An exposed β-strand poses a twofold chemical problem: its backbone needs hydrogen-bond partners, while its mix of greasy and charged side chains needs a matching surface. Here the strand belongs to a DUF4823 domain-containing protein from Pseudomonadaceae, and its partner is an 85-residue minibinder. All structures and binding outcomes below are computed predictions, with no measurements behind them.

Target sequence: MDSTHFVRDQSAFMPARSTYYIALPDDGMYGAKPYPRSGQMTSAVIRSALQRNGQTAIVANRVEGLDQALNSARQGGYNYLVFPIILHWEDRATEWNFRRDKVEVKIDLIDVFSANVESSTLIEGKSGIATLGGDHPQDLLPEPINEYFQSLFSGLQH

Starting binder: QKKKAPRIIFQAKIGPGKAEKLYKILEDDLAKNGFKEIFKKAEKTKIKDSSLSIILKVSNKNFDKISDEIEEIAEKAVEKAKKLN

Modelled complex:
Amino acid sequence: MDSTHFVRDQSAFMPARSTYYIALPDDGMYGAKPYPRSGQMTSAVIRSALQRNGQTAIVANRVEGLDQALNSARQGGYNYLVFPIILHWEDRATEWNFRRDKVEVKIDLIDVFSANVESSTLIEGKSGIATLGGDHPQDLLPEPINEYFQSLFSGLQH
Amino acid sequence: QKKKAPRIIFQAKIGPGKAEKLYKILEDDLAKNGFKEIFKKAEKTKIKDSSLSIILKVSNKNFDKISDEIEEIAEKAVEKAKKLN
């Protein structure tokens, strides 16, 4: 499958070992139609990326707004809140001339104690022409998210 | 809190044998648009037969504008590389 990913990352380096509460975002939308479970898929990829980098991470069991999520993370004793927002989630509706699958996700990493935003990144993924029956927008997430989180800890591996 | 230079991560999966062509096109197009030093000083570059991943460090000054410009250049480079069969 052809794809492109573009990540805009304005982050601080993260500590070597920390605990993360990952919010569950609202599902992605195309027009008025939600893509079911896209929020869960997004947060699951984030959890996997954090775990690959030696971090403790859990995903929230319900959709929360920012204030609710921060409070839940604080009550649970987590160091950081990961707050993803799905900004765009497009599954190509026609085979003619125009659209690729597209996903756009913003991820904020927030220090639970100070409420400061330590990292803010925008991840875009676009598929090529291979969307018939086999490819889905969620397939665009693992690679850029894994690379983004690896970059947050890369100074610690070397 | 530790700060790092802002970054752009570009990744592409492209047809077999096309990743090196994409890299060369990207290098040329970035240089033509004033981003030669950013490309030359890439933090990380991975090229495989069908995939390219590159991390570019950019300044905070004009980050959004520079990111928009680099994204447009990268998308056009992918289109050019796909046409070279």

The binder's first strand initially pairs with target Ser3, His5, Val7 and Asp9, while its third helix covers target Phe6 and Arg8. Each mutant is built on and compared with the current lead, the best design so far.

What happens with tryptophan in place of Ser67?

Prediction: The mutant underperforms in silico and is dropped. The small serine on the binder's third helix rests against target Arg8. An indole ring may not fit there, though the mutant yields no reliable pose to confirm a clash.

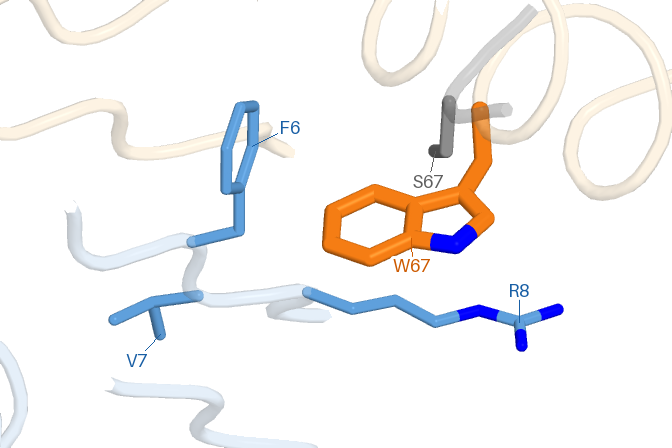
Tryptophan (new, orange) in place of Ser67 (old, gray), with target Phe6, Val7 and Arg8 (blue). Each close-up shows one of several predicted models, with close polar atoms joined by dashes; a bond that most other predictions lack is treated as absent in the text.

How does the binder fare with alanine in place of Ile9 and threonine in place of Lys13?

Prediction: The pair is predicted to impair binding severely and is discarded. On the binder's first strand, Ile9 lies against target Val7 and Glu147, and binder Lys13 forms a salt bridge with target Glu143. Shorter side chains would plausibly forfeit both interactions, but no dependable pose emerges, and neither replacement can be blamed alone.

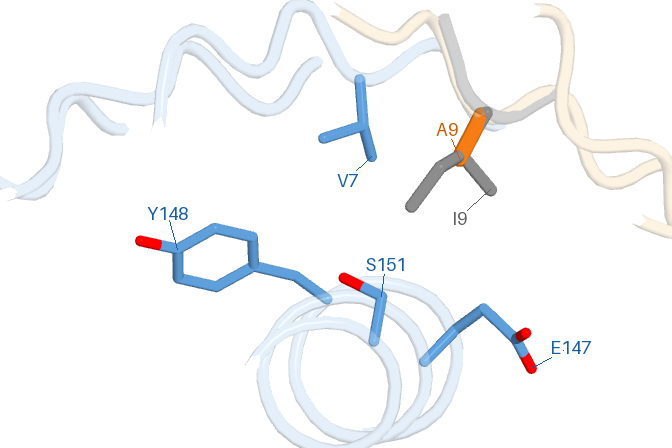
Alanine in place of Ile9, laid onto the earlier pose beside target Val7 and Glu147.

What about isoleucine in place of Gln11?

Prediction: The modelled interface improves, making this the current lead. Position 11 keeps its backbone hydrogen bond to target His5, while its side chain moves from target Glu143 to Leu122. As the binder shifts, its Arg7 gains a salt bridge to target Asp9, and its opening loop loses some contacts. Isoleucine's branched, nonpolar side chain probably suits both the strand and its surroundings.

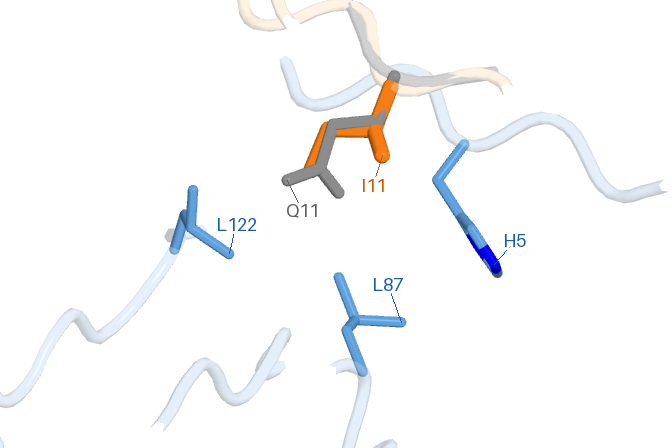
Isoleucine in place of Gln11 near target His5, Leu87 and Leu122, with the old binder laid onto the new pose.

What follows from phenylalanine in place of Ile8 and glutamate in place of Lys44?

Prediction: Together they are predicted to boost binding, and both are kept. Isoleucine touched only target Phe6, whereas the ring also reaches target Arg8, whose flat, charged group is a good partner for aromatics. On the binder's second strand, position 44 exchanges a salt bridge with target Glu124 for likely repulsion. The ring looks chemically more helpful, but its effect is not isolated.

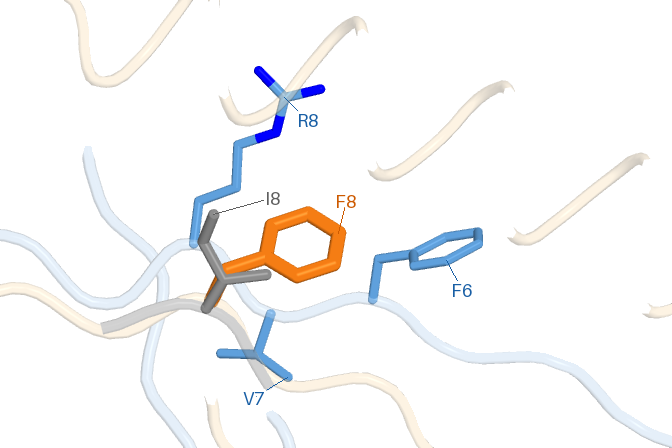
Phenylalanine in place of Ile8, with target Phe6, Val7 and Arg8.

What does histidine in place of Pro6 do?

Prediction: The modelled interface deteriorates sharply, so proline stays. Near the start of the binder's first strand, proline only grazes target Asp9 and Gln10. Histidine settles against that glutamine, which loses its hydrogen bond to binder Asn60, and binder Phe8 parts from target Arg8. The larger ring may crowd its neighbours.

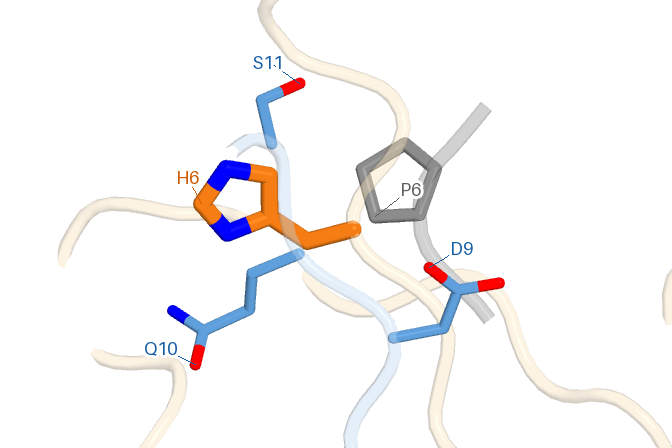
Histidine in place of Pro6, with target Asp9, Gln10 and Ser11.

How about asparagine in place of Gln1 and isoleucine in place of Ala5?

Prediction: Computed binding is essentially unchanged, and the current lead stands. Binder position 1 makes no lasting contact in either form, and position 5 loses only a faint touch on target Asp9. Neither side chain seems to contribute much.

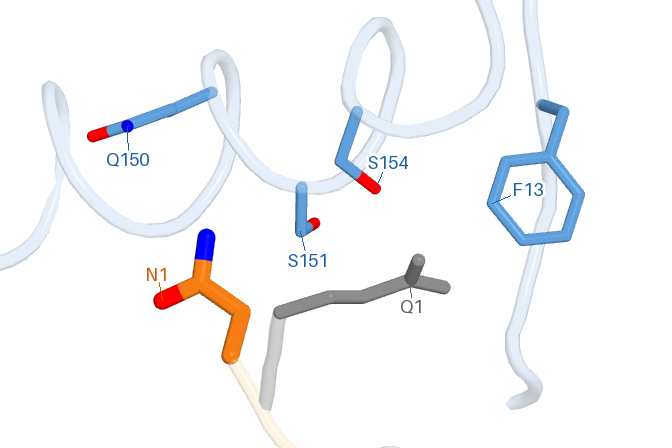
Asparagine in place of Gln1, with target Phe13, Gln150, Ser151 and Ser154.

What is the effect of histidine in place of Lys13?

Prediction: This replacement is predicted to diminish binding, and the mutant is set aside. Backbone pairing with target Ser3 survives, but lysine's hydrogen bond to the backbone of target Leu87 gives way to another bond with Ser3. In this setting, lysine's longer reach may provide the more useful anchor.

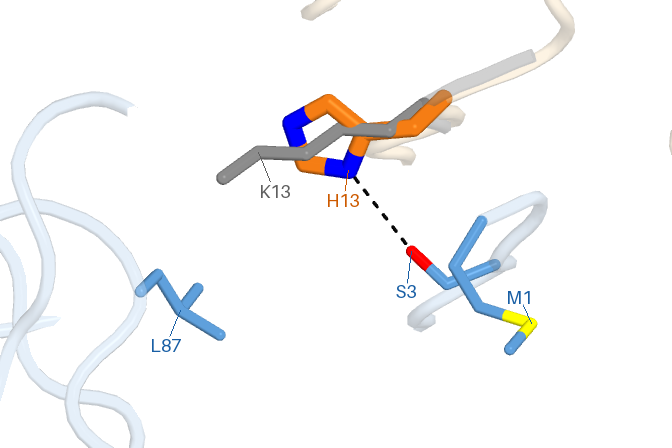
Histidine in place of Lys13, with target Met1, Ser3 and Leu87.

What comes of histidine in place of Lys4, leucine in place of Ala5 and arginine in place of Ile14?

Prediction: The mutant underperforms badly in silico, and none is kept. Binder position 4 surrenders its salt bridge with target Asp9, instead pairing with the backbone of target Ser11 and touching Phe13. The new leucine and arginine find little to hold. The binder shifts, and its Ile9 and Ile11 leave target Leu122. The cause cannot be assigned to one replacement.

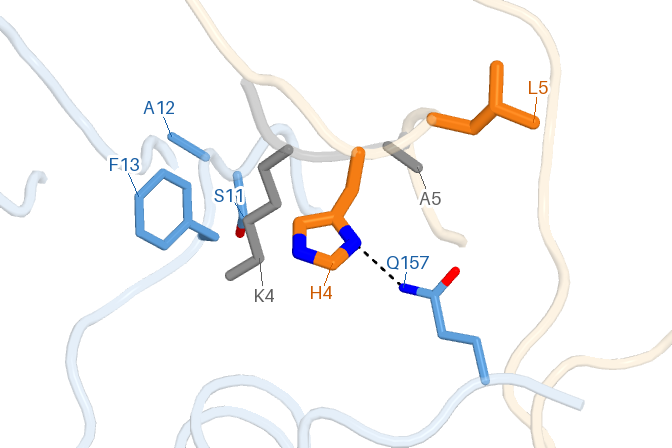
Histidine in place of Lys4 and leucine in place of Ala5 near target Ser11 and Phe13, with the old binder laid onto the new pose.

How does methionine in place of Ile11 compare?

Prediction: It is predicted to impair binding, so isoleucine remains. Methionine exchanges target Leu122 for His5, Glu143, Pro144 and Glu147, and the accompanying shift breaks the salt bridge from binder Arg7 to target Asp9. Although it touches more residues, flexible methionine may brace the strand less well than β-branched isoleucine.

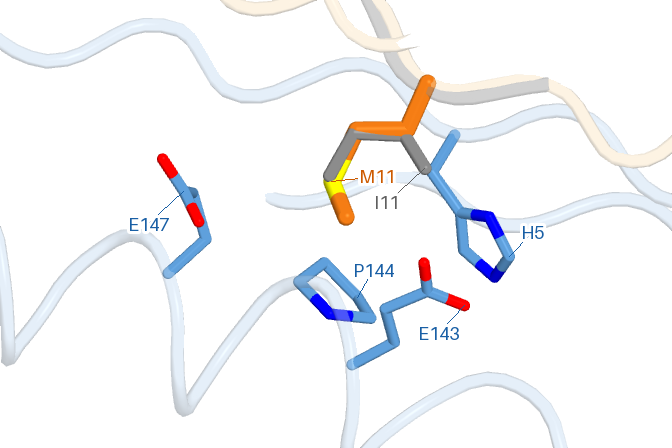
Methionine in place of Ile11 near target His5, Glu143, Pro144 and Glu147, with the old binder laid onto the new pose.

What happens with histidine in place of Lys13, glycine in place of Ala19 and lysine in place of Ser53?

Prediction: This mutant outperforms the current lead in silico and succeeds it. On the binder's third strand, Lys53 forms a salt bridge with target Glu147, where serine had no stable contact. Binder His13 now hydrogen-bonds to target Glu143, replacing lysine's link to target Leu87, while position 19 stays off the interface. Packing against target Leu122 is lost, so it appears dispensable. Since histidine alone underperformed, its companions seem to matter, most plausibly through the new charge pair.

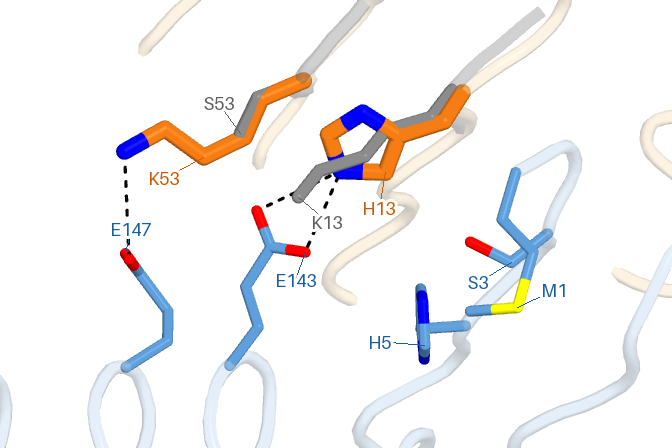
Histidine in place of Lys13 and lysine in place of Ser53 near target Ser3, Glu143 and Glu147, with the old binder laid onto the new pose.

What about phenylalanine in place of Lys4, isoleucine in place of Phe8 and lysine in place of Glu71?

Prediction: The combination is predicted to diminish binding greatly and is dropped. Target Arg8 loses both the ring at binder position 8 and its salt bridge to position 71. Binder position 4 loses its own salt bridge to target Asp9, and the pose shifts. Stripping two partners from the arginine is a plausible cause, though the replacements are not separated.

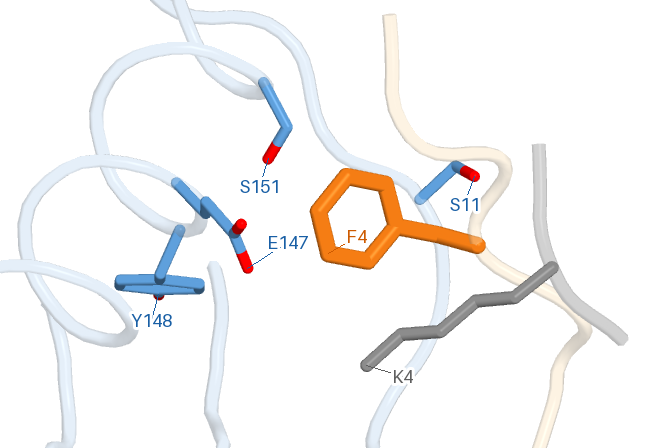
Phenylalanine in place of Lys4 near target Ser11 and Ser151, with the old binder laid onto the new pose.

What do glutamate in place of Lys3 and glycine in place of Pro6 bring?

Prediction: The modelled interface improves, and both carry forward. Their own contacts explain little: position 3 brushes target Ala12 instead of Phe13, and glycine touches target Gln10 more lightly than proline did. Binder Lys4, however, leaves target Asp9 and Phe13 for Gln10, Glu118 and the backbone of Val117. Glycine's flexibility may permit that rearrangement.

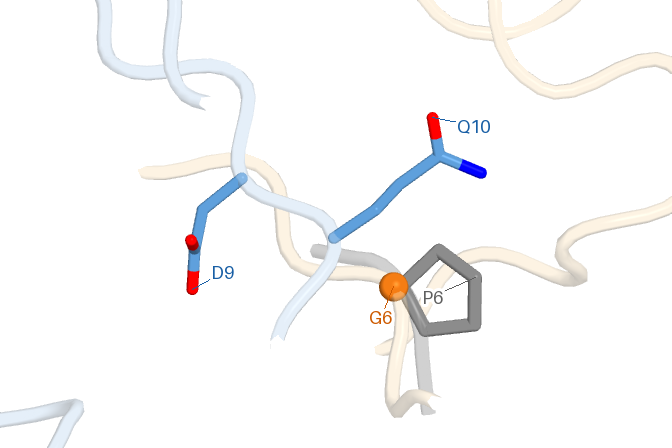
Glycine in place of Pro6, with target Asp9 and Gln10.

How do tyrosine in place of Glu71 and isoleucine in place of Val78 fare?

Prediction: The mutant runs level in silico and is not adopted. Tyrosine gives up the salt bridge to target Arg8 but turns a like-charge encounter with target Glu124 into a hydrogen bond. Isoleucine sits more firmly on target Thr4 than valine did, while binder Phe10 loses that contact. The gains and losses appear to cancel.

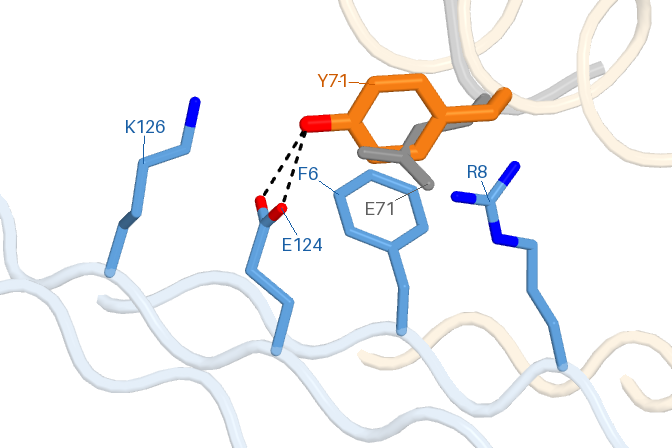
Tyrosine in place of Glu71, with target Phe6, Arg8, Glu124 and Lys126.

What results from tyrosine in place of Lys4 and methionine in place of Glu71?

Prediction: Modelled binding holds about steady, leaving the current lead in place. Tyrosine reproduces lysine's contacts, including the hydrogen bond to target Val117. Methionine lies against target Phe6 and Arg8, shedding both the salt bridge to that arginine and the repulsion from target Glu124, perhaps an even trade. Binder Lys2 also gains a salt bridge to target Glu118.

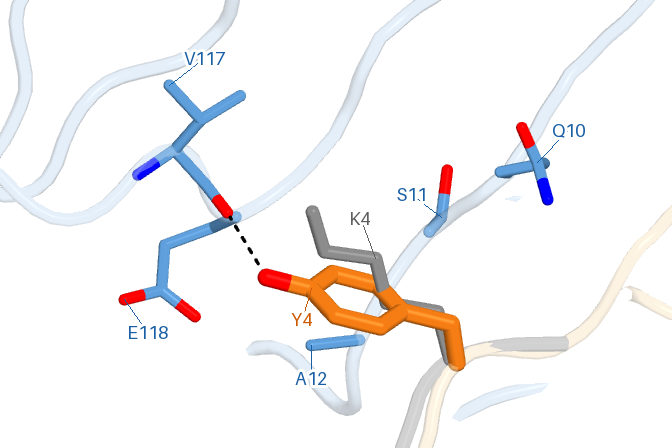
Tyrosine in place of Lys4, with target Gln10, Val117 and Glu118.

What is the effect of valine in place of Phe10 and leucine in place of Lys53?

Prediction: These replacements are predicted to impair binding severely, and neither is kept. Binder Phe10 covers target Thr4 and Phe6, and binder Lys53 pairs with target Glu147. Valine offers less surface and leucine no charge, so both anchors probably suffer, but there is no trustworthy pose to check.

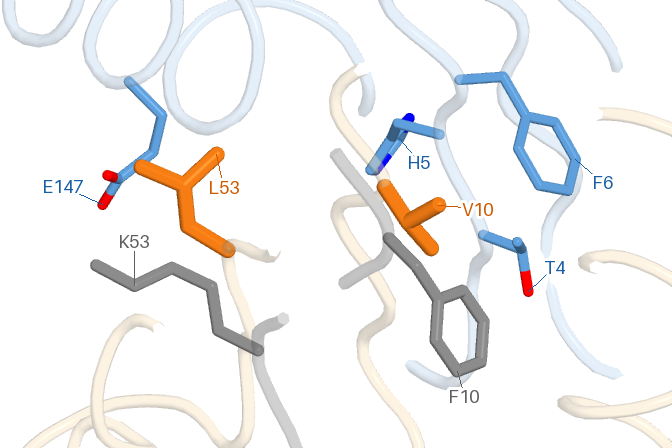
Valine in place of Phe10 and leucine in place of Lys53, with target Thr4, Phe6 and Glu147.

The best design overall carries Glu3, Gly6, Phe8, Ile11, His13, Gly19, Glu44 and Lys53, and it far outperforms the starting binder in silico.

Final binder: QKEKAGRFIFIAHIGPGKGEKLYKILEDDLAKNGFKEIFKKAEETKIKDSSLKIILKVSNKNFDKISDEIEEIAEKAVEKAKKLN

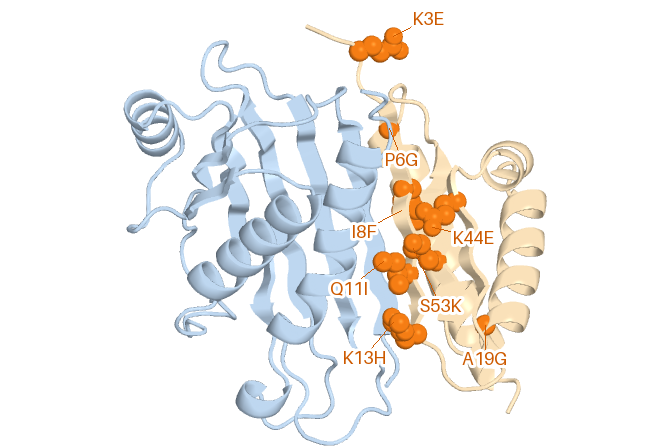
The final complex, with the target pale blue, the binder pale orange and side chains that differ from the start as orange spheres.

What does this target want from a binder?

The predictions favor a strand paired along target Ser3 to Ser11. On one face, aromatic binder residues at 8 and 10 cover target Thr4, Phe6 and Arg8. On the other, isoleucines at 9 and 11 meet target His5, Val7 and the nearby helix. Binder His13 and Lys53 are favored in combination, serving target Glu143 and Glu147, while the binder's third helix surrounds target Arg8 with Phe63, a small residue at 67, and acidic Asp68 and Glu71.

In the combinations modelled, binder position 71 also tolerates tyrosine or methionine, and position 4 accepts lysine or tyrosine. The predictions weigh against bulk at binder positions 6 and 67, methionine at 11, and combinations that shrink the strand's nonpolar side chains while removing salt bridges.